The starting design was a 71-residue helical minibinder that sat with its first and third helices against a loop of the host attachment protein from Siculibacillus lacustris.

Target sequence: MKIANGTWILVGDGRKALFLRNDGMPEMPNLHCIAMREQTNPATRDQGRDAPGRVAVAAGARRASVEPTDLHDLAERRFAHRLAADLNAAAHDGRYDHLIVVAPPRMLATLRDELSCEAKACLCAEIDKDLTRHTLADIETILMAAG

Starting binder sequence: SNLSKRKFKLSKKQLDRMLKKAEEFLKKFLKKKVSEKRKKKAKKQFEKIKKAVDKNDVLFGDFEEFFELIQ

Backbone model:
Amino acid sequence: MKIANGTWILVGDGRKALFLRNDGMPEMPNLHCIAMREQTNPATRDQGRDAPGRVAVAAGARRASVEPTDLHDLAERRFAHRLAADLNAAAHDGRYDHLIVVAPPRMLATLRDELSCEAKACLCAEIDKDLTRHTLADIETILMAAG
Amino acid sequence: SNLSKRKFKLSKKQLDRMLKKAEEFLKKFLKKKVSEKRKKKAKKQFEKIKKAVDKNDVLFGDFEEFFELIQ
Repeated sequence: MKIANGTWILVGDGRKALFLRNDGMPEMPNLHCIAMREQTNPATRDQGRDAPGRVAVAAGARRASVEPTDLHDLAERRFAHRLAADLNAAAHDGRYDHLIVVAPPRMLATLRDELSCEAKACLCAEIDKDLTRHTLADIETILMAAG
Repeated sequence: SNLSKRKFKLSKKQLDRMLKKAEEFLKKFLKKKVSEKRKKKAKKQFEKIKKAVDKNDVLFGDFEEFFELIQ
């Protein structure tokens, strides 16, 4: 696909996201990384609850050693919520006119539900892939081939 | 507020990479069944871009004109 100059591209998964901008031509994109986000570690907050009283939390910790899929999904949804907030604020501030989102299906669904009307009006493509481990040059090639 | 008159906010290295890619587009175009007049115009515009990159004076419109010529 052709990517207009100034288009923002969010490339994310449940743990990491890159905010990219095309600083090149639509036919020859040149992606610049504006920002990177990583998932906040909730285990840091749980350690604060362990400190008072020095009770044998080991029994509770053993039960919590099997992190259920629902807690993992919740953390990913919270991360996607924060990403949507960033995209919504930037859209409101006029930081982009065109948006592409590249992420796994669950993150796309959450973003779709939480993007503002302003951000959705800018959304021109959704790509169901996890490209967070690719170089910017590889992402350019993949995006150009997707259209 | 025409984007075509705006300079790129890219380093010399990034502009050289774009120039190399533009040359690949030109090579493919020169193999097509098009008039020699169009081929000559495309080559001339590419040389204009090359000089403009060397002078750090390349505009979006310079590349836009090139892509219009070779489409």

All structures and outcomes here were predicted computationally, and no binding was measured. Target residues are always labelled as such; all others belong to the binder.

The interface centered on target M25 and M28, whose flexible, nonpolar side chains suit hydrophobic partners. M18, K21, A22, F25, F63 and F67 surrounded target M28, while F8, M18, F60 and F63 met target M25. At the polar edge, R17 and K21 formed salt bridges with target E140, and R17 also hydrogen-bonded to target N30. Each trial was made from, and compared with, the running best, initially this design.

Trial 1 was K21->Y + F60->Y + E64->W. K21 had touched target M28 and E140, F60 had rested against target N5 and M25, and E64 had grazed target M25. Predicted affinity was far lower, and the variant could not be placed reliably. Losing a salt bridge or adding a bulky tryptophan may have hurt, but the three effects could not be separated.

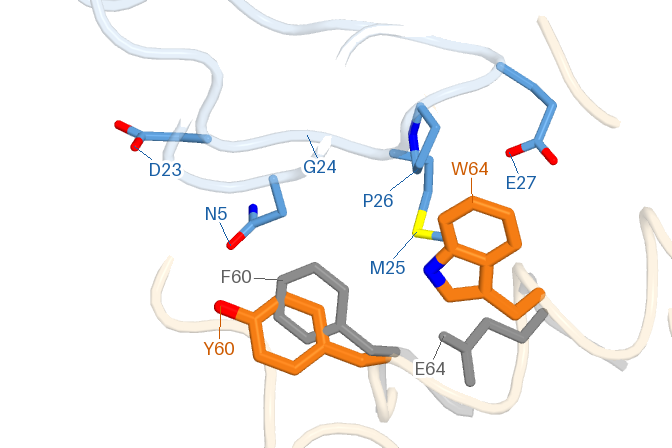
F60->Y + E64->W overlaid on the earlier pose near target N5 and M25, with old side chains gray, new ones orange and target residues blue. The close-ups each come from a single predicted structure, whose polar contacts are dashed; only those that persist from model to model count as bonds in the text.

In trial 2, R17->F + K21->P replaced the basic residues paired with target E140. The variant was far inferior by the score and had no dependable binding position. Neither new residue could complement a carboxylate, and proline, which lacks a backbone amide hydrogen, probably disturbed the first helix as well.

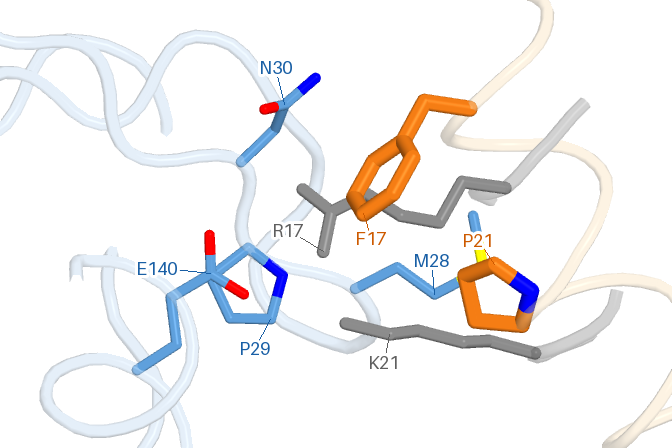
R17->F + K21->P beside target M28, N30 and E140.

Trial 3, R6->L + F67->I, changed a loop residue with no lasting target contact and a ring lying against target E27 and M28. Predicted affinity was lower, and the placement became uncertain. Isoleucine remained hydrophobic but may have lacked the reach and broad face of phenylalanine.

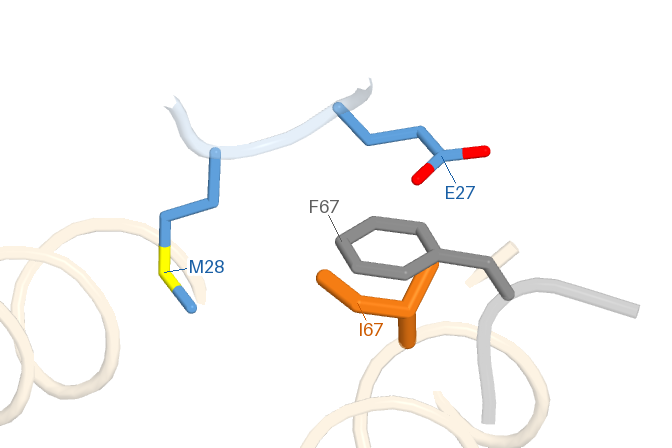
F67->I near target E27 and M28.

Trial 4 combined F8->M + A22->E + F60->L. F8 had covered target G24 and M25, A22 had met target M28, and F60 had touched target N5 and M25. By the score, the result was much inferior, with no clear bound arrangement. One plausible cost was bringing a charged glutamate against nonpolar target M28, although that substitution was not tested alone.

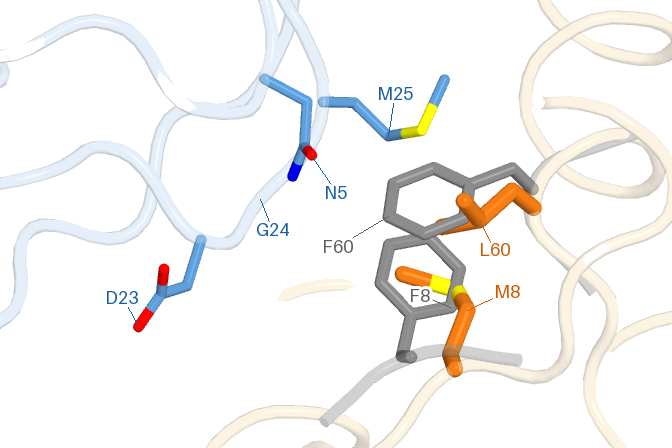
F60->L + F8->M overlaid on the earlier pose near target N5, G24 and M25.

Trial 5 introduced R6->M + M18->F + A22->F. R6 had no regular partner, whereas M18 had contacted target G24, M25 and M28, sharing the last with A22. Predicted affinity came out far lower. No trustworthy contacts emerged, but two rigid rings may have overfilled the space that target M28 had occupied.

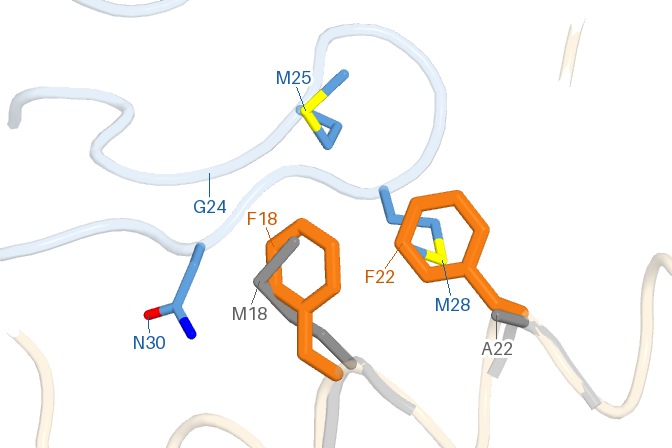
M18->F + A22->F overlaid on the earlier pose near target G24, M25 and M28.

In trial 6, F8->L + F67->V replaced the ring beside target G24 and M25 and the ring beside target E27 and M28. This pair was inferior by the score, and its docking was unresolved. As with isoleucine earlier, a short, branched residue at position 67 may have covered target M28 poorly.

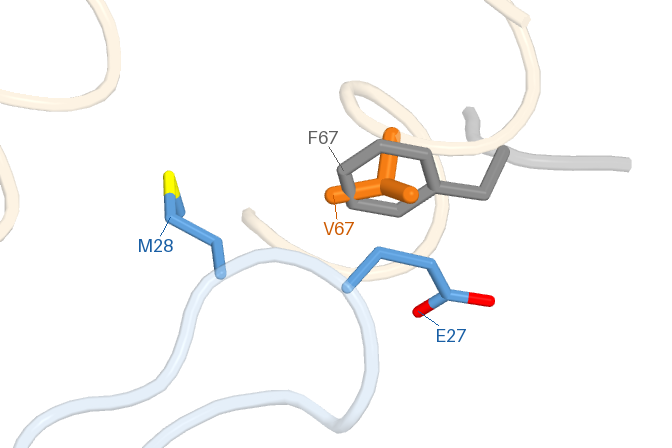
F67->V beside target E27 and M28.

Trial 7 was F8->E + F25->I + F67->M. F8 had lain against target G24 and M25, and both F25 and F67 had bordered target M28. The variant had much lower predicted affinity and no settled position. Removing three aromatic rings while adding a charge probably eroded the hydrophobic surface facing the target loop.

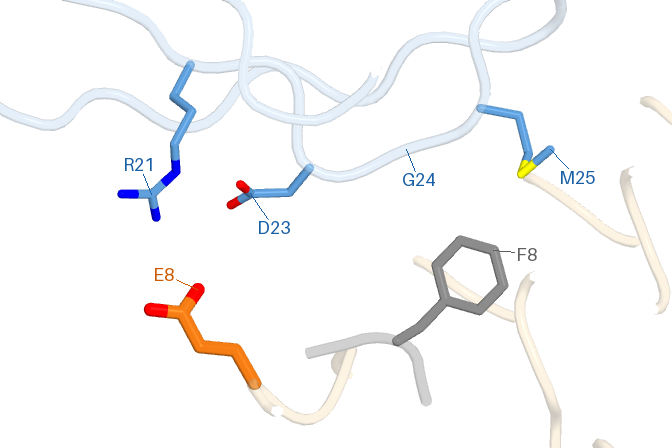
F8->E overlaid on the earlier pose near target D23, G24 and M25.

Trial 8 made R6->Y + E64->V + F67->H. R6 had made no consistent contact, E64 had brushed target M25, and F67 had leaned on target E27 and M28. The combination proved far inferior by the score, with no reliable pose. Histidine, though aromatic, is smaller and more polar than phenylalanine and may have been a poorer partner for methionine. Valine could also have weakened the third helix.

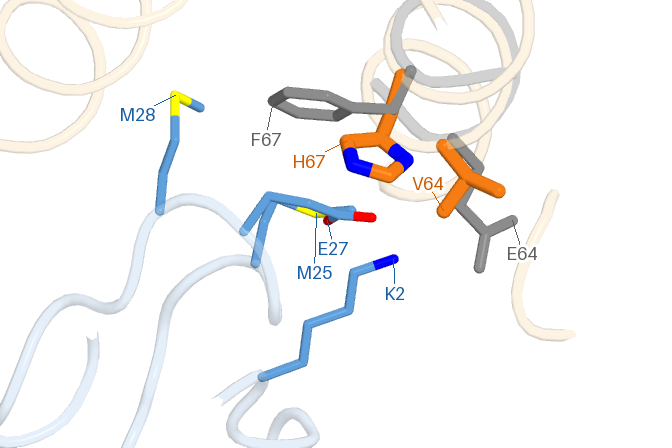
F67->H + E64->V overlaid on the earlier pose near target M25, E27 and M28.

In trial 9, F60->I + F67->Y altered the rings touching target N5 and M25 and target E27 and M28, respectively. Predicted affinity was lower, and the bound geometry was doubtful. The penalty could have come from losing the ring at position 60, from accommodating a hydroxyl at position 67, or from both.

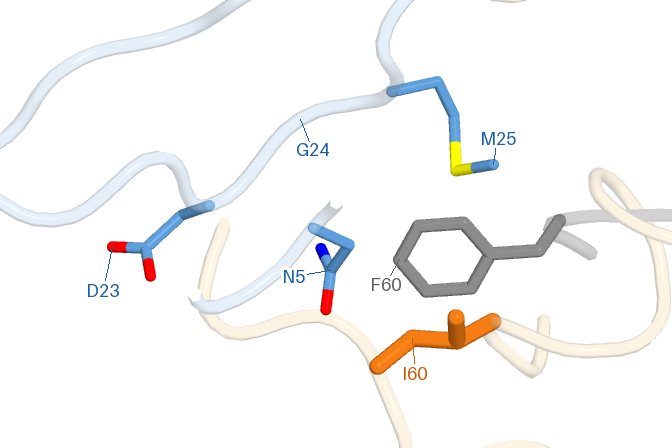
F60->I near target N5, G24 and M25.

Trial 10, F8->E + R17->Y + K21->T, changed a neighbor of target G24 and M25 together with the partners of target E140. It was greatly inferior by the score and could not be positioned with confidence. Removing two positive charges and adding a negative one plausibly suited this site badly, given the acidic target D23, E27 and E140.

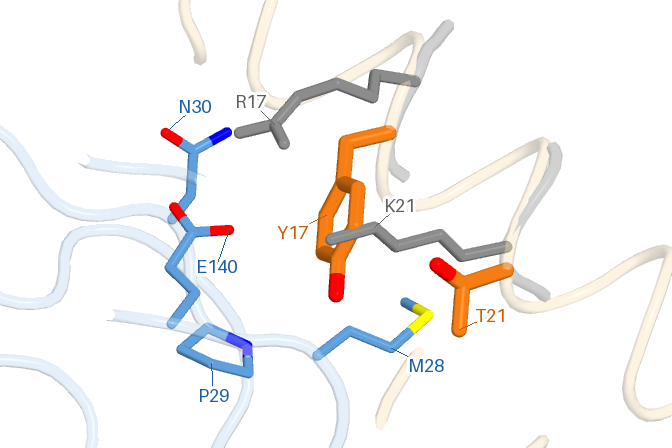
R17->Y + K21->T overlaid on the earlier pose near target M28, N30 and E140.

Trial 11 was M18->L + F25->L + F60->L. M18 had spanned target G24, M25 and M28, F25 had met target M28, and F60 had met target N5 and M25. Predicted affinity was far lower, with no credible placement. Since all three positions stayed nonpolar, the result suggested that side-chain shape mattered in addition to hydrophobicity.

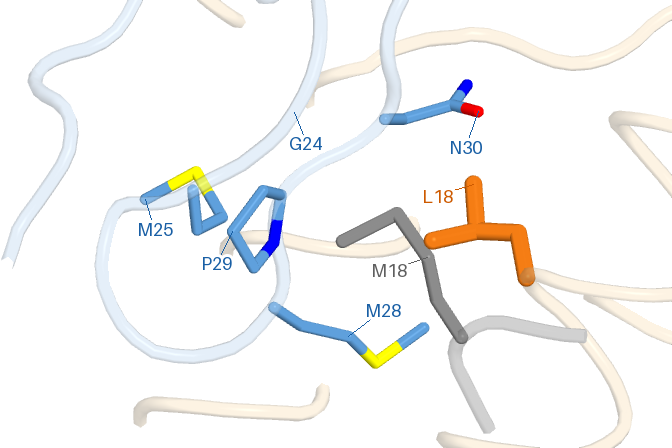
M18->L beside target G24, M25 and M28.

Trial 12 brought R6->Q + R17->A + A22->I. R6 had lacked a steady partner, R17 had engaged target N30 and E140, and A22 had adjoined target M28. The score marked the variant as far inferior, and its interface was undefined. Alanine could not supply arginine's polar interactions, and isoleucine may have fitted poorly where a methyl group had sufficed.

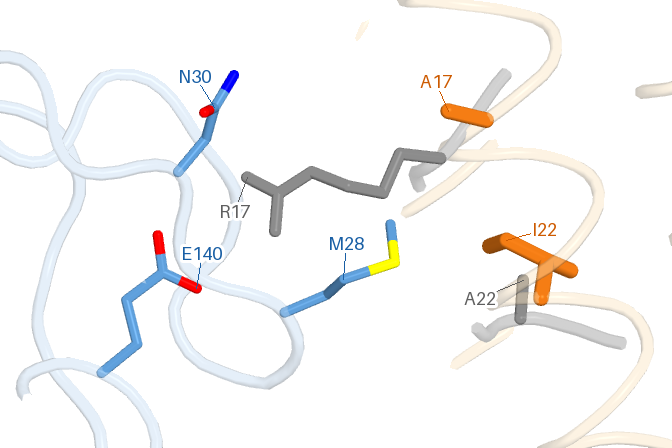
R17->A + A22->I near target M28, N30 and E140.

In trial 13, A22->L + F25->H + F63->I changed residues around target M28, of which F63 had also touched target M25. Predicted affinity was much lower, and no convincing pose formed. Redistributing bulk and polarity probably spoiled the fit around target M28. The starting design was still the running best.

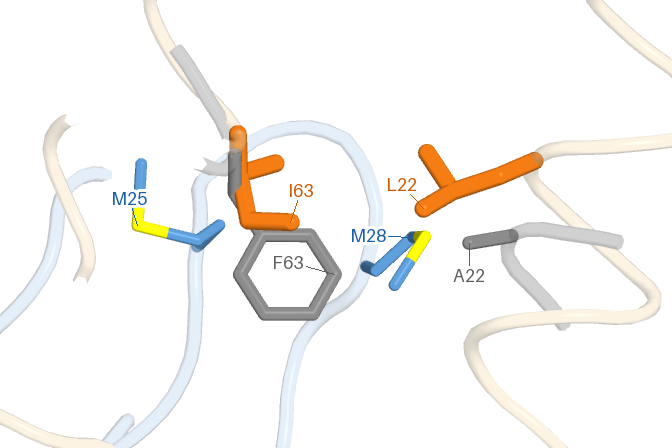
F63->I + A22->L beside target M25 and M28.

Trial 14 was L3->F + Q14->D. L3 had only grazed target N5, and Q14 had only grazed target N30. Predicted affinity was far higher, and both substitutions entered the running best. F3 now lay against target N5, while D14 contacted target N30 and hydrogen-bonded to target H32. L10, already beside target D23, also gained contact with target N30. The larger ring probably closed a gap, and the short carboxylate offered a suitable acceptor for a histidine NH. Either could have driven the gain, and together they tightened the rim without replacing any central residue.

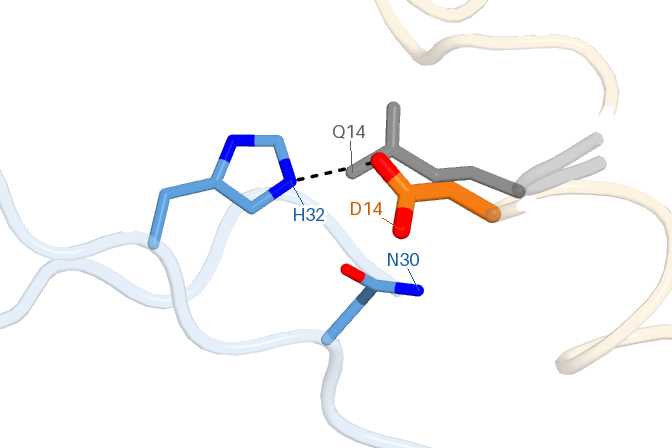
Q14->D beside target N30 and H32.

Trial 15 applied A22->S + F60->Y to this design, in which A22 touched target M28 and F60 touched target N5 and M25. The variant was far inferior by the score and was not kept. Y60 retained the old ring's partners, but S22 scarcely reached target M28. L10 also lost target N30, and M18 lost target M25. This pattern suggested that even a small polar group at position 22 could loosen the hydrophobic center.

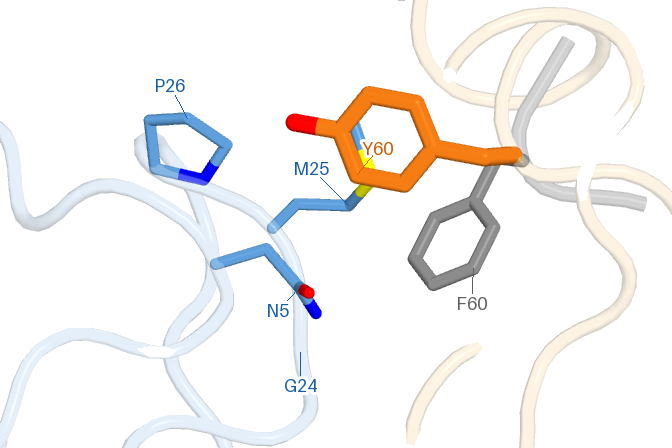
F60->Y near target N5, G24 and M25.

Trial 16 combined F8->M + K12->Q + F60->Y. F8 had contacted target G24 and M25, K12 had no persistent contact, and F60 had contacted target N5 and M25. The variant was superior by the score and became the running best. Y60 hydrogen-bonded to the backbone of target D23 and lay over target G24 and M25, while F67 gained contact with target M25. Neither M8 nor Q12 engaged the target steadily, and target N30 lost its contact with L10 and its hydrogen bond with R17.

Tyrosine may have taken over the surface vacated by F8, using its ring for packing and adding a polar anchor. However, F60->Y had also appeared in the much inferior variants of trials 1 and 15, as had F8->M in trial 4, so neither guaranteed a gain.

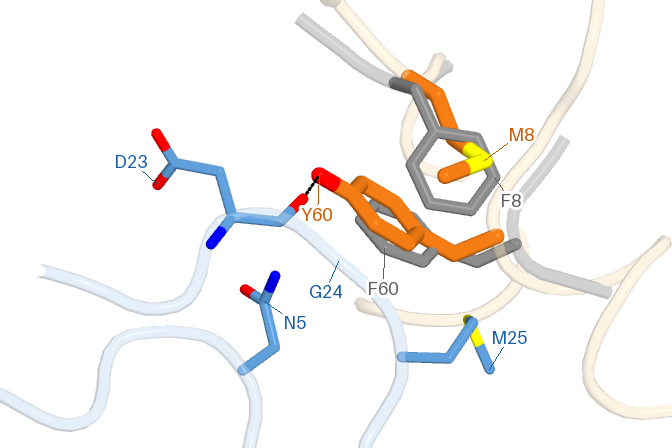
F60->Y + F8->M near target D23, G24 and M25.

In trial 17, S11->P + K40->E + F63->Y changed two residues without stable target contacts and the ring touching target M25 and M28. Predicted affinity was essentially unchanged, so the running best was retained. Y63 kept the same partners, P11 brushed target H32, and L10 lost target D23. Position 63 apparently tolerated a hydroxyl when its ring was preserved, although opposing effects could have cancelled.

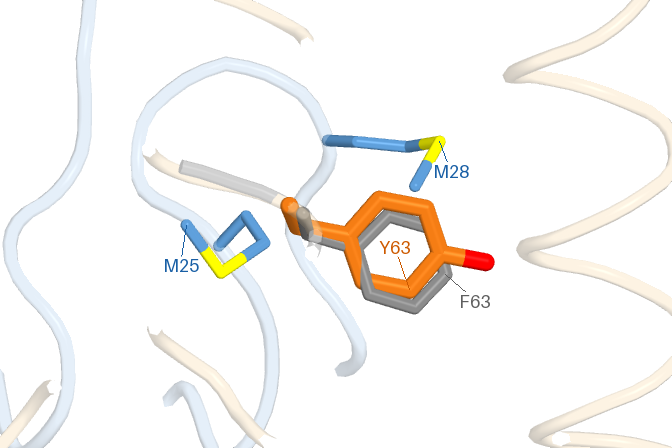
F63->Y beside target M25 and M28.

Trial 18 was K21->F + A22->L + F63->L. All the old residues had touched target M28, with K21 also reaching target E140 and F63 reaching target M25. By the score, this variant was far inferior. The binder adopted a different pose, with F21 against target A91, E118, A121 and C122, L63 against target A121, and L22 without a regular partner. Losing the salt bridge and reshaping the pocket for target M28 probably made the original site less favorable, and the new contacts did not compensate.

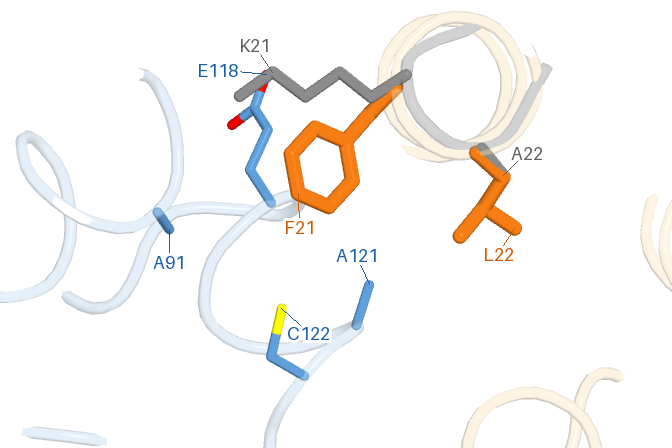
K21->F + A22->L near target A91, E118, A121 and C122, with the earlier binder overlaid on the variant's pose.

Trial 19 introduced D14->K + F25->W + F67->L. D14 had engaged target N30 and H32, F25 by now only skimmed target E27, and F67 had covered target M25, E27 and M28. Predicted affinity was far lower, and the binder's position was indeterminate. Lysine could not replace aspartate as a hydrogen-bond acceptor, leucine offered less surface than the ring, and tryptophan may have crowded its neighbors. Any of these might have contributed.

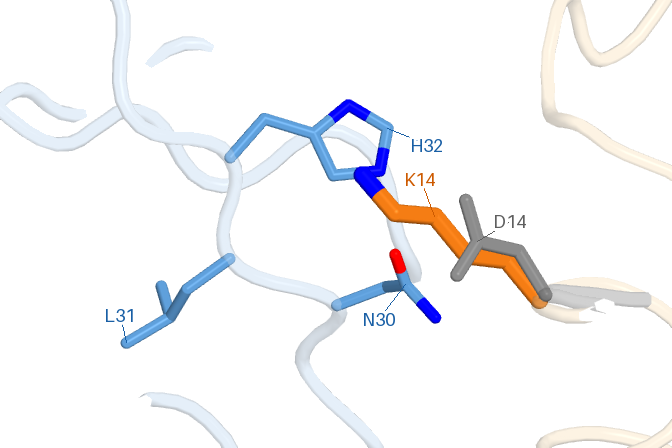
D14->K overlaid on the earlier pose near target N30 and H32.

The best design overall was that of trial 16, carrying L3->F + F8->M + K12->Q + Q14->D + F60->Y. Its interface was modelled with confidence, and its predicted affinity was far higher than that of the start.

Final binder sequence: SNFSKRKMKLSQKDLDRMLKKAEEFLKKFLKKKVSEKRKKKAKKQFEKIKKAVDKNDVLYGDFEEFFELIQ

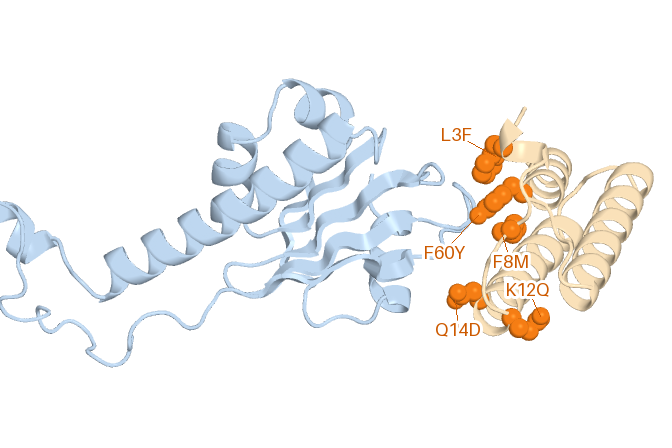
The final complex, with the target pale blue, the binder pale orange and side chains that differ from the start as orange spheres.

Against this target, the predictions favored a closely fitted hydrophobic cradle for target M25 and M28. It consisted of flexible methionine at binder position 18, small nonpolar alanine at 22, phenylalanine or tyrosine at 63, and phenylalanine at 67, with F25 retained nearby. Beside it, they favored positive side chains at 17 and 21 to pair with target E140. The predicted gains came with changes around the rim: phenylalanine at 3 against target N5, aspartate at 14 bonded to target H32, and tyrosine at 60 bonded to the backbone of target D23, the last in company with methionine at 8.

The predictions disfavored variants that put bulk or polarity at 22, removed the positive charge at 17 or 21, exchanged the rings at 60 or 63 for aliphatic side chains, or replaced M18, F25 or F67. Because every trial combined substitutions, these individual preferences remained inferences. Taken together, they favored preserving the fit around the target's methionines and the pairing with target E140 while firming up loose contacts at the edge.